# Substitutions in a nanobody against a Colletotrichum protein

The target was a fungal N-terminal domain-containing protein from the Colletotrichum gloeosporioides species complex, possibly just one domain of it. The site was a mostly helical surface with both hydrophobic and charged side chains.

Target sequence: MAEALGVTASLIAILELSTKTIAYILAARNAAREKADLASEIRACQILISGIIGVVDSDHWTTTLEVLSQPGGPLAALEAIFIEILEKIDSRDGWRRGLRALKWPFDEKHIKNLLVKIGGHKESLCLALSGETRLVLSKLAH

Starting nanobody: QVQLVESGGGLVQAEGSLRLSCLVSGDISNVIYIGWYRQAPGKQREFVARILSSGRIDYADSVRGRFTISKDNSKKTLYLQMGSLQPEDTAVYYCRLFGLFSYWGQGTQVTVSS

Predicted complex (target, then binder):
Amino acid sequence: MAEALGVTASLIAILELSTKTIAYILAARNAAREKADLASEIRACQILISGIIGVVDSDHWTTTLEVLSQPGGPLAALEAIFIEILEKIDSRDGWRRGLRALKWPFDEKHIKNLLVKIGGHKESLCLALSGETRLVLSKLAH
Amino acid sequence: QVQLVESGGGLVQAEGSLRLSCLVSGDISNVIYIGWYRQAPGKQREFVARILSSGRIDYADSVRGRFTISKDNSKKTLYLQMGSLQPEDTAVYYCRLFGLFSYWGQGTQVTVSS
């Protein structure tokens, strides 16, 4: 029970972080079409994380949540990626003057690498959520 | 409107220990992480350790196993326990709060003598 509450708080924090990350991406100037792709992949992760939060109170989810939450696991990796994006977009030049000039700092190669990494972790979340849904249905049938 | 005040720096012999403190005041809503950075003379400011709002703790490889970051929410204080100190740990240590805005303290000098 204490571990489930801690994991739920972590999931909510990552969800809030993803929301801030999308807001910065959309606000950054001089971004090309890649900002829409990046925002869309992060939104897909949001949907999956929200789905996991919706089922986390169930006793049968504890093993999967432990695997997802491990160091080097998909949740830790996504959190680090979102922080990396936020730190790179954050511009000191405009931050304290009341008019923020968030500039797009990523070249095409960097965006492609980010999309690949996020996509892989997105697939891990998707697989975990599908597997847990099947377990829930199996237990209810018995 | 966040203020960060570091303390606890000083001169210490190699293999010694120090504990740094960072007192946080002001509006701390929307925090993403709080942590420590350091800057040696002639070098770029580098990451040392941080506590994320999720509770996850990250360390730089150069300090993992020797330094411990912690916080006391009731005292609004971030700590860095530094053990097994070496001369290459000599730097000004800065507290950082990253969130809606990025805030830095004024720094505290740590000097490790051989």

All structures were modelled, and every verdict on binding was a prediction rather than a measurement. Each variant was compared with the parent sequence, meaning the best design up to that point. Numbering runs sequentially along each chain, not by an antibody scheme.

## Methionine in place of Ile32, isoleucine in place of Leu52, valine in place of Phe101

In the binder, Ile32 of CDR1 lay against target Leu17, Lys20 and Ile83, Leu52 of CDR2 against target Glu79 and Ile83, and Phe101 of CDR3 grazed target Arg100. The predicted effect on binding was negative. No reliable pose emerged, and no single substitution could be blamed.

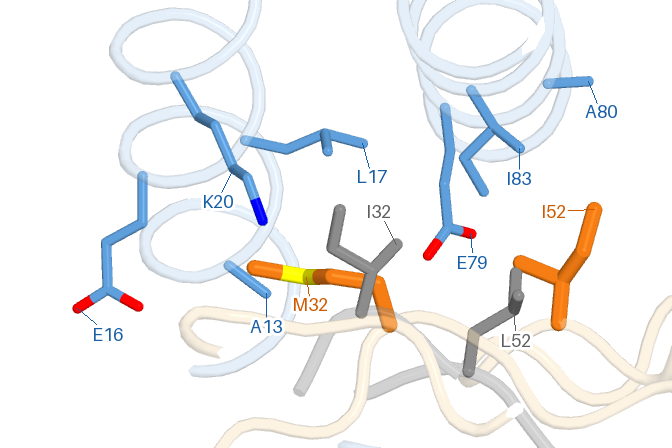
Positions 32 (methionine) and 52 (isoleucine) near target Leu17, Glu79 and Ile83, with old side chains gray, new ones orange and target residues blue. In every panel, a dashed line is a polar contact in that particular model; some don't hold up in repeat predictions, and the text doesn't count them.

## Phenylalanine in place of Tyr33

Tyr33, in the binder's CDR1, rested on target Ile83 and Glu87 and hydrogen-bonded to the latter. Binding was predicted to weaken relative to the parent sequence. The variant could not be placed with confidence. Phenylalanine lacks only the hydroxyl, so that hydrogen bond probably mattered.

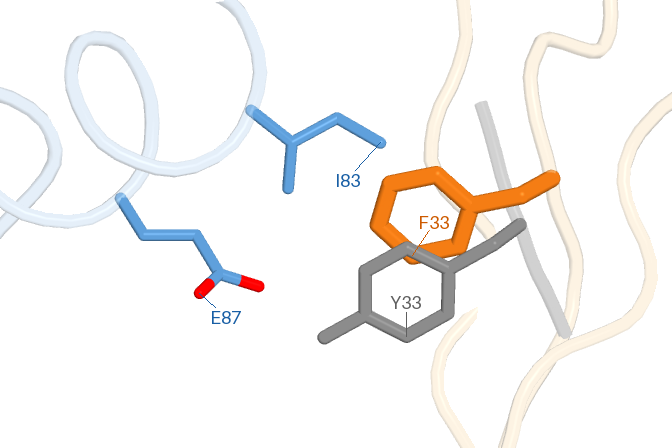
Phenylalanine in place of Tyr33, beside target Ile83 and Glu87.

## Tryptophan in place of Val31, tyrosine in place of Ile32, histidine in place of Phe98

Binder Val31 had no consistent contact, Ile32 met target Leu17, Lys20 and Ile83, and Phe98 of CDR3 covered target Leu86 and Glu87. This variant probably bound worse, according to the prediction. Its pose was uncertain. Added bulk in CDR1 or a more polar ring at 98 could each have been responsible.

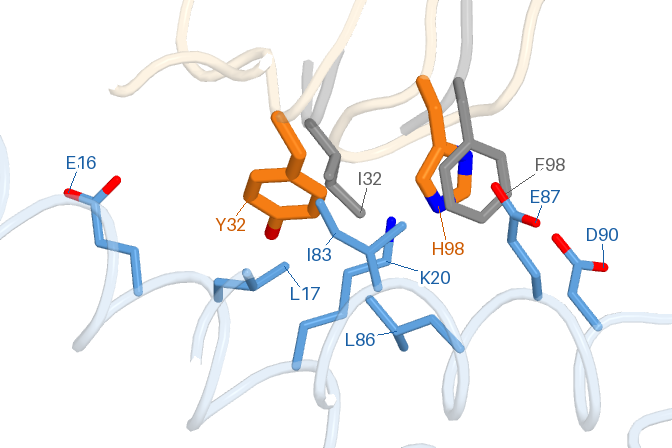
Tyrosine at 32 and histidine at 98, near target Leu17, Lys20, Leu86 and Glu87.

## Tyrosine in place of Ser53

Ser53, in the binder's CDR2, just brushed target Ala13. The substitution had a negative effect on predicted binding. No dependable pose was found, perhaps because a ring needed more room than the neighboring helix allowed.

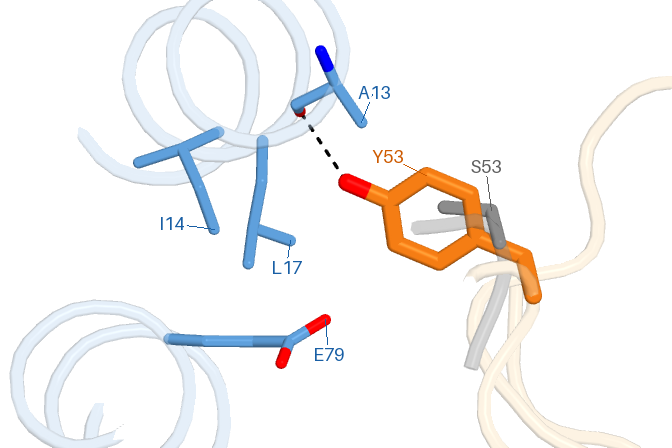
Tyrosine in place of Ser53, near target Ala13, Ile14 and Leu17.

## Phenylalanine in place of Ser53

Here the serine beside target Ala13 gave way to a ring without a hydroxyl. Modelled binding came out weaker than the parent's. The pose was again unresolved, suggesting that both rings suffered from their size.

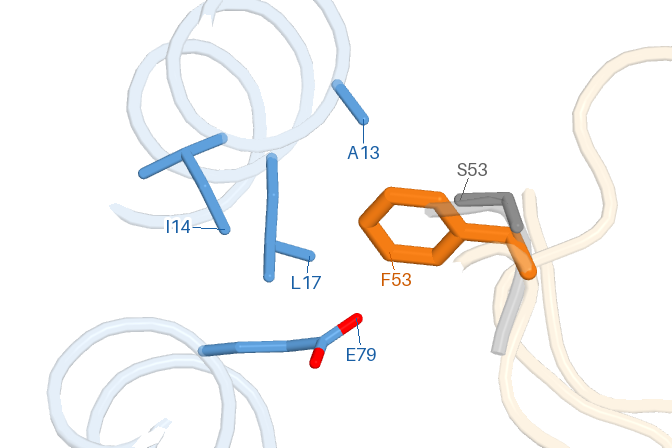
Phenylalanine in place of Ser53, near target Ala13, Ile14 and Leu17.

## Tyrosine in place of Arg50

The binder's Arg50, in CDR2, leaned on target Ile83. The tyrosine variant was expected to bind worse. It had no trustworthy pose. A rigid ring may have fitted less well than arginine's flexible chain, and the lost charge near target Glu87 may also have counted.

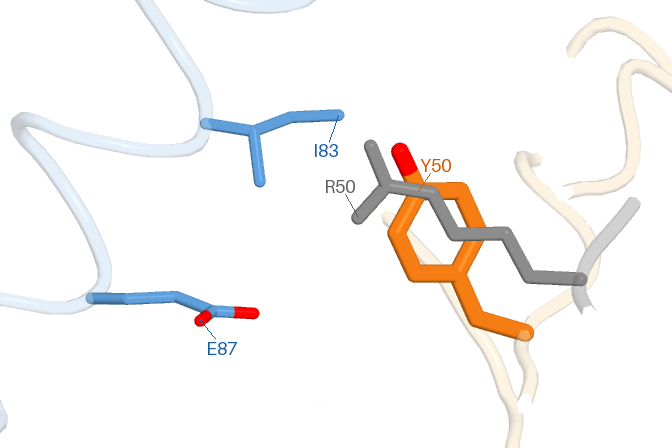
Tyrosine in place of Arg50, beside target Ile83 and Glu87.

## Proline in place of Ile32

Binder Ile32 spanned target Leu17, Lys20 and Ile83. The computed effect of proline on binding was negative. The model settled on no clear pose. Proline has less reach and restricts the backbone, either of which could have spoiled the packing.

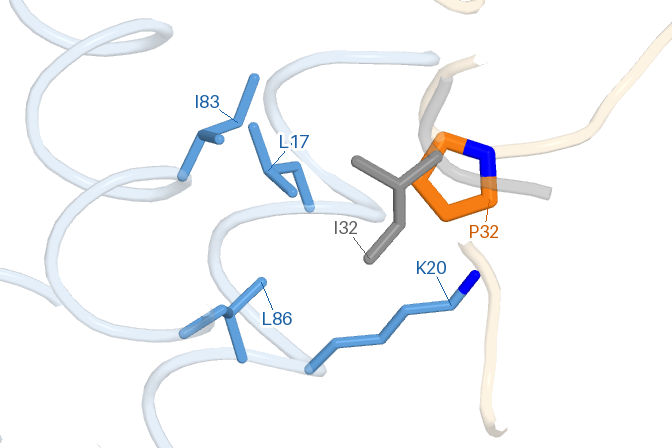
Proline in place of Ile32 near target Leu17, Lys20 and Ile83, with the variant laid onto the earlier design's pose.

## Tyrosine in place of Phe98

The binder's Phe98 sat against target Leu86 and Glu87. Predicted binding improved, and this variant became the parent sequence. Tyr98 kept the contact with Glu87 but not Leu86. A hydroxyl might suit these acidic surroundings, but the contacts did not explain the gain.

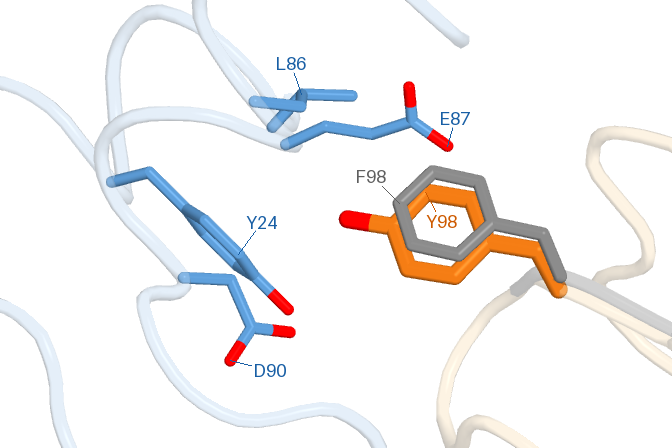
Tyrosine in place of Phe98, near target Leu86, Glu87 and Asp90.

## Phenylalanine in place of Tyr33, alongside Tyr98

In the new parent, binder Tyr33 still touched target Ile83 and hydrogen-bonded to Glu87. The phenylalanine variant was predicted to bind far worse. Once more there was no credible pose, strengthening the inference that the hydroxyl helped anchor the nanobody.

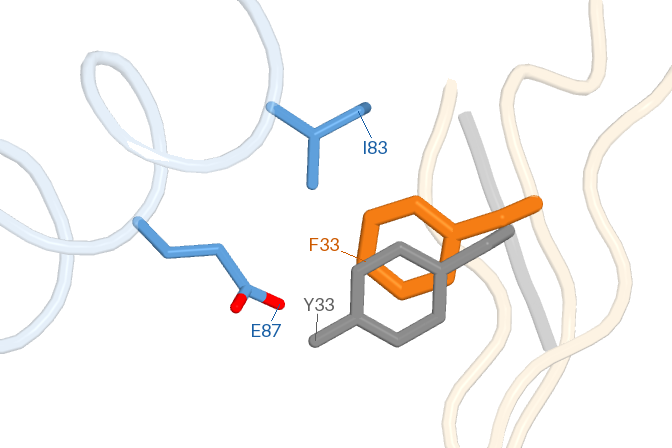
Phenylalanine in place of Tyr33, next to target Ile83 and Glu87.

## Tyrosine in place of Phe101

Binder Phe101 now rested on target Trp95. The predicted effect on binding was neutral, so the parent was kept. Tyr101 only skimmed target Gly98, which suggested that the Trp95 contact contributed little.

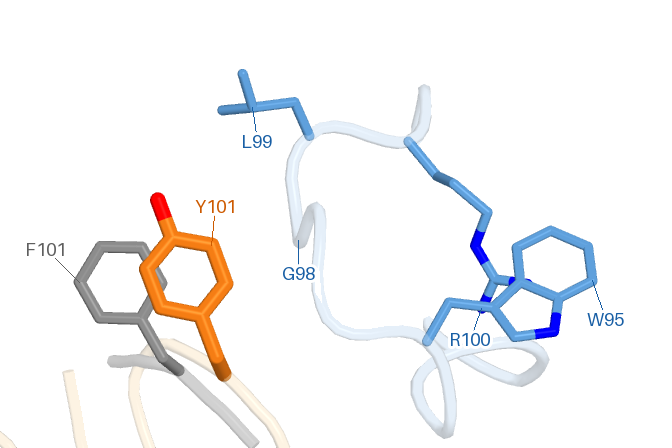
Tyrosine in place of Phe101, near target Trp95, Gly98 and Arg100.

## Glutamine in place of Ile32

This substitution put an amide where the binder's isoleucine met target Leu17, Lys20 and Ile83. Computed binding was greatly weakened. No convincing pose remained. A polar group was probably a poor partner for leucine and isoleucine, and the earlier variants hinted that shape mattered too.

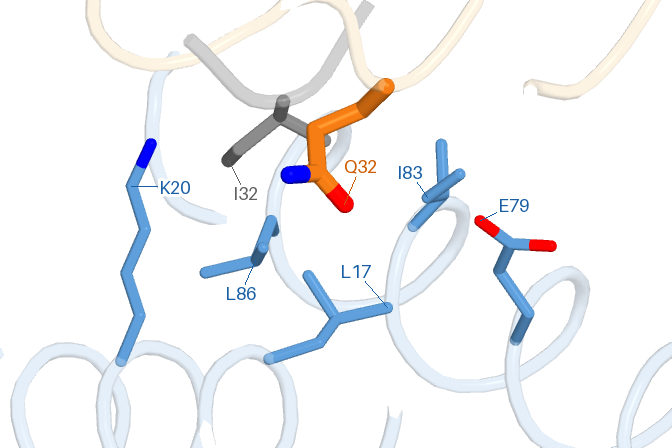
Glutamine in place of Ile32, near target Leu17, Lys20 and Ile83.

## Tyrosine in place of Leu100

Leu100, in the binder's CDR3, made a backbone hydrogen bond to target Arg100. The variant was expected to bind about equally, and the parent stayed. Tyr100 lightly touched target Tyr24 and Arg100, while binder Gly99 lost its backbone hydrogen bond to target Lys20. The larger ring apparently offered no net benefit.

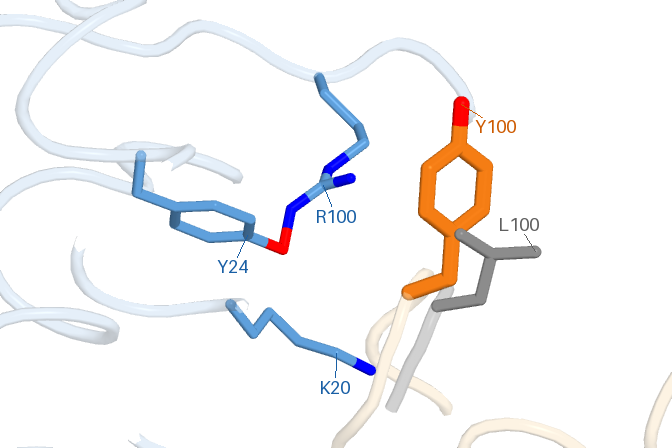
Tyrosine in place of Leu100, near target Lys20, Tyr24 and Arg100.

## Proline in place of Phe101

The parent's Phe101 lay on target Trp95. The effect of proline on predicted binding was strongly positive, making this the new parent sequence.

Pro101 itself only grazed target Asp90 and Arg100. However, the pose shifted, and binder Leu100 gained packing against target Tyr24 and Asp90, although Gly99 lost its hydrogen bond to target Lys20. Proline probably acted indirectly, shaping CDR3 so that its neighbor fitted better. Tyrosine, with the same backbone freedom as phenylalanine, had brought no such gain.

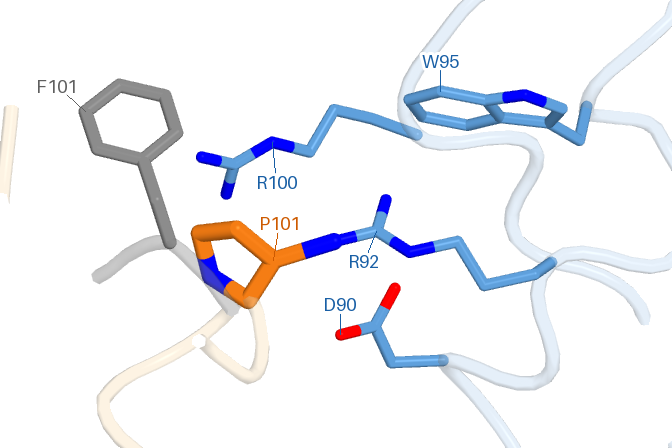
Proline in place of Phe101, near target Asp90, Trp95 and Arg100.

## Serine in place of Asn30

Asn30, in the binder's CDR1, made glancing contact with target Lys20. Modelled binding was essentially unchanged, and the substitution was not kept. Ser30 formed a backbone hydrogen bond to Lys20, but an exposed bond competes with water and may have added little.

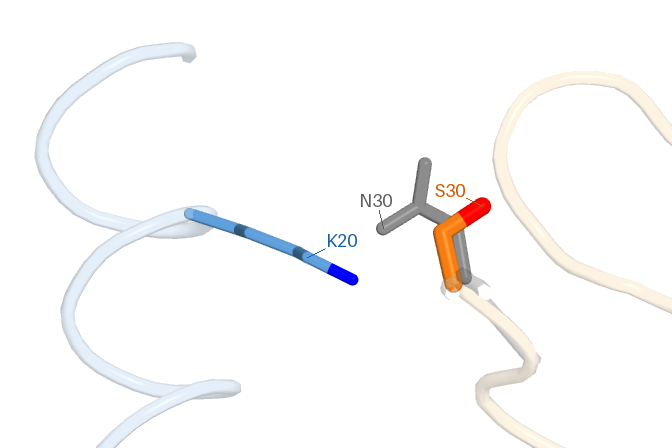
Serine in place of Asn30, beside target Lys20.

## Threonine in place of Arg56

The binder's Arg56, in CDR2, lay along target Leu75 and Ala76 and formed a salt bridge with Glu79. This variant was predicted to bind worse. Thr56 hardly reached Ala76 and Glu79. Short and uncharged, it gave up both packing and the salt bridge, which likely explained the decline.

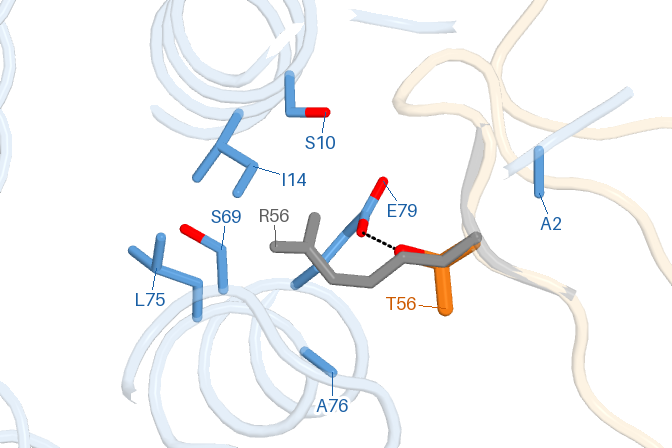
Threonine in place of Arg56, near target Leu75, Ala76 and Glu79.

## Valine in place of Ser53, phenylalanine in place of Tyr98, aspartate in place of Gly99

Binder Ser53 brushed target Leu5, Ala13 and Glu79, Tyr98 rested on target Glu87, and Gly99 had no stable contact. The combined effect on predicted binding was positive, and all three substitutions entered the parent sequence.

Val53 nestled against target Ala13, plausibly fitting where rings had been too large. The restored Phe98 covered target Leu86, Glu87 and Asp90, and Asp99 formed a salt bridge with target Lys20. Binder Ser54 also gained packing on target Ile14 and a backbone hydrogen bond to Glu79. No substitution could be credited alone, least of all phenylalanine, which tyrosine had earlier outperformed.

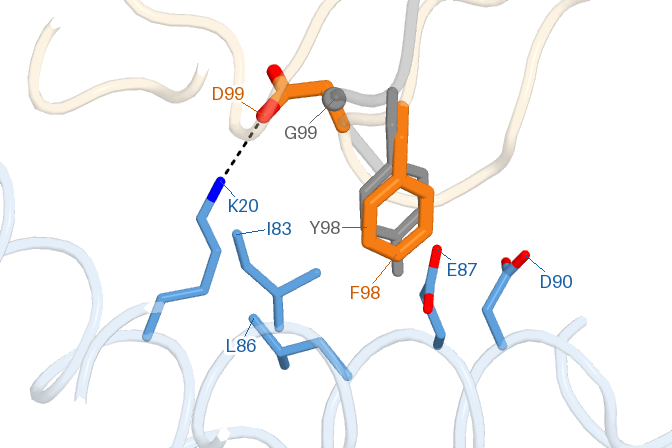
Phenylalanine at 98 and aspartate at 99, near target Lys20, Leu86, Glu87 and Asp90.

## Glutamate in place of Ile57, tyrosine in place of Leu100, lysine in place of Ser102

In the binder, Ile57 of CDR2 touched target Ala2, Leu100 fitted against target Tyr24, Leu86 and Asp90, and Ser102 of CDR3 skimmed Asp90. Predicted binding fell sharply relative to the parent.

Glu57 held no consistent contact, and Tyr100 retained only Tyr24. Lys102 lay against target Glu87 and hydrogen-bonded to the backbone of Glu87 and Asp90. The lost packing may have outweighed those bonds, though the substitutions were not separated. Tyrosine at 100 had been tolerated earlier, but before Pro101 shifted the pose.

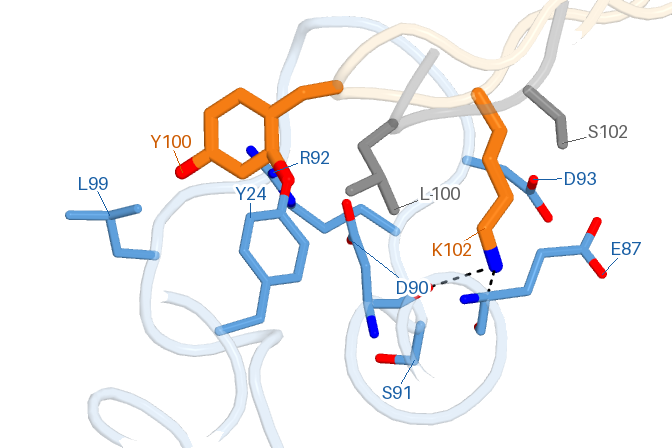
Tyrosine at 100 and lysine at 102, near target Tyr24, Glu87 and Asp90.

## Tryptophan in place of Leu52

Binder Leu52 was seated against target Glu79 and Ile83. The tryptophan variant was expected to bind far worse. The nanobody adopted a different pose, with Trp52 on target Ile83, Leu86 and Glu87. The large ring probably could not fit the leucine's space without displacing the binder.

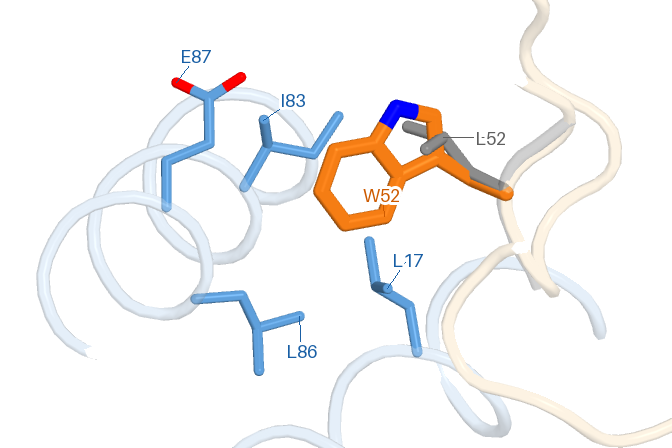
Tryptophan in place of Leu52 near target Ile83, Leu86 and Glu87, with the old binder laid onto the new pose.

## The final design

The best design carried valine in place of Ser53, aspartate in place of Gly99 and proline in place of Phe101, with position 98 back to phenylalanine. It was predicted to bind far better than the starting nanobody, through a confidently modelled interface.

Final sequence: QVQLVESGGGLVQAEGSLRLSCLVSGDISNVIYIGWYRQAPGKQREFVARILVSGRIDYADSVRGRFTISKDNSKKTLYLQMGSLQPEDTAVYYCRLFDLPSYWGQGTQVTVSS

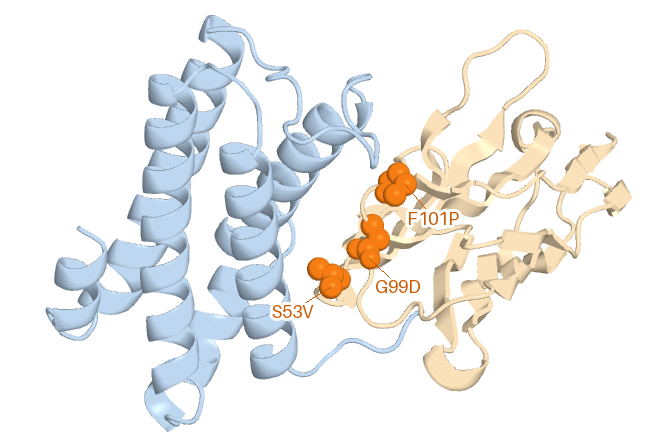
The whole final complex, with the target pale blue, the binder pale orange and side chains that differ from the start as orange spheres.

## What this target wants from a binder

The predictions favored moderately sized hydrophobic side chains against the helices: binder Ile32 on target Leu17 and Ile83, Leu52 on Ile83, and Leu100 on Tyr24 and Leu86. An aromatic ring suited binder position 98, while proline at 101 gave the largest gain from a single substitution, probably by positioning CDR3.

The target's charges were met by complementary partners. Its Glu87 paired with binder Tyr33 and Arg96, its Glu79 with Ser54 and Arg56, and its Lys20 with Asp99. Of these, only Tyr33 and Arg56 were tested individually, and Asp99 and Val53 were supported only as part of a combination.

The predictions argued against removing the hydroxyl at binder position 33, trading Arg56 for a short neutral residue, putting proline or glutamine at 32, and placing large rings at 50, 52 or 53. New hydrogen bonds did not guarantee a predicted gain, and preserving the existing packing generally appeared the safer course.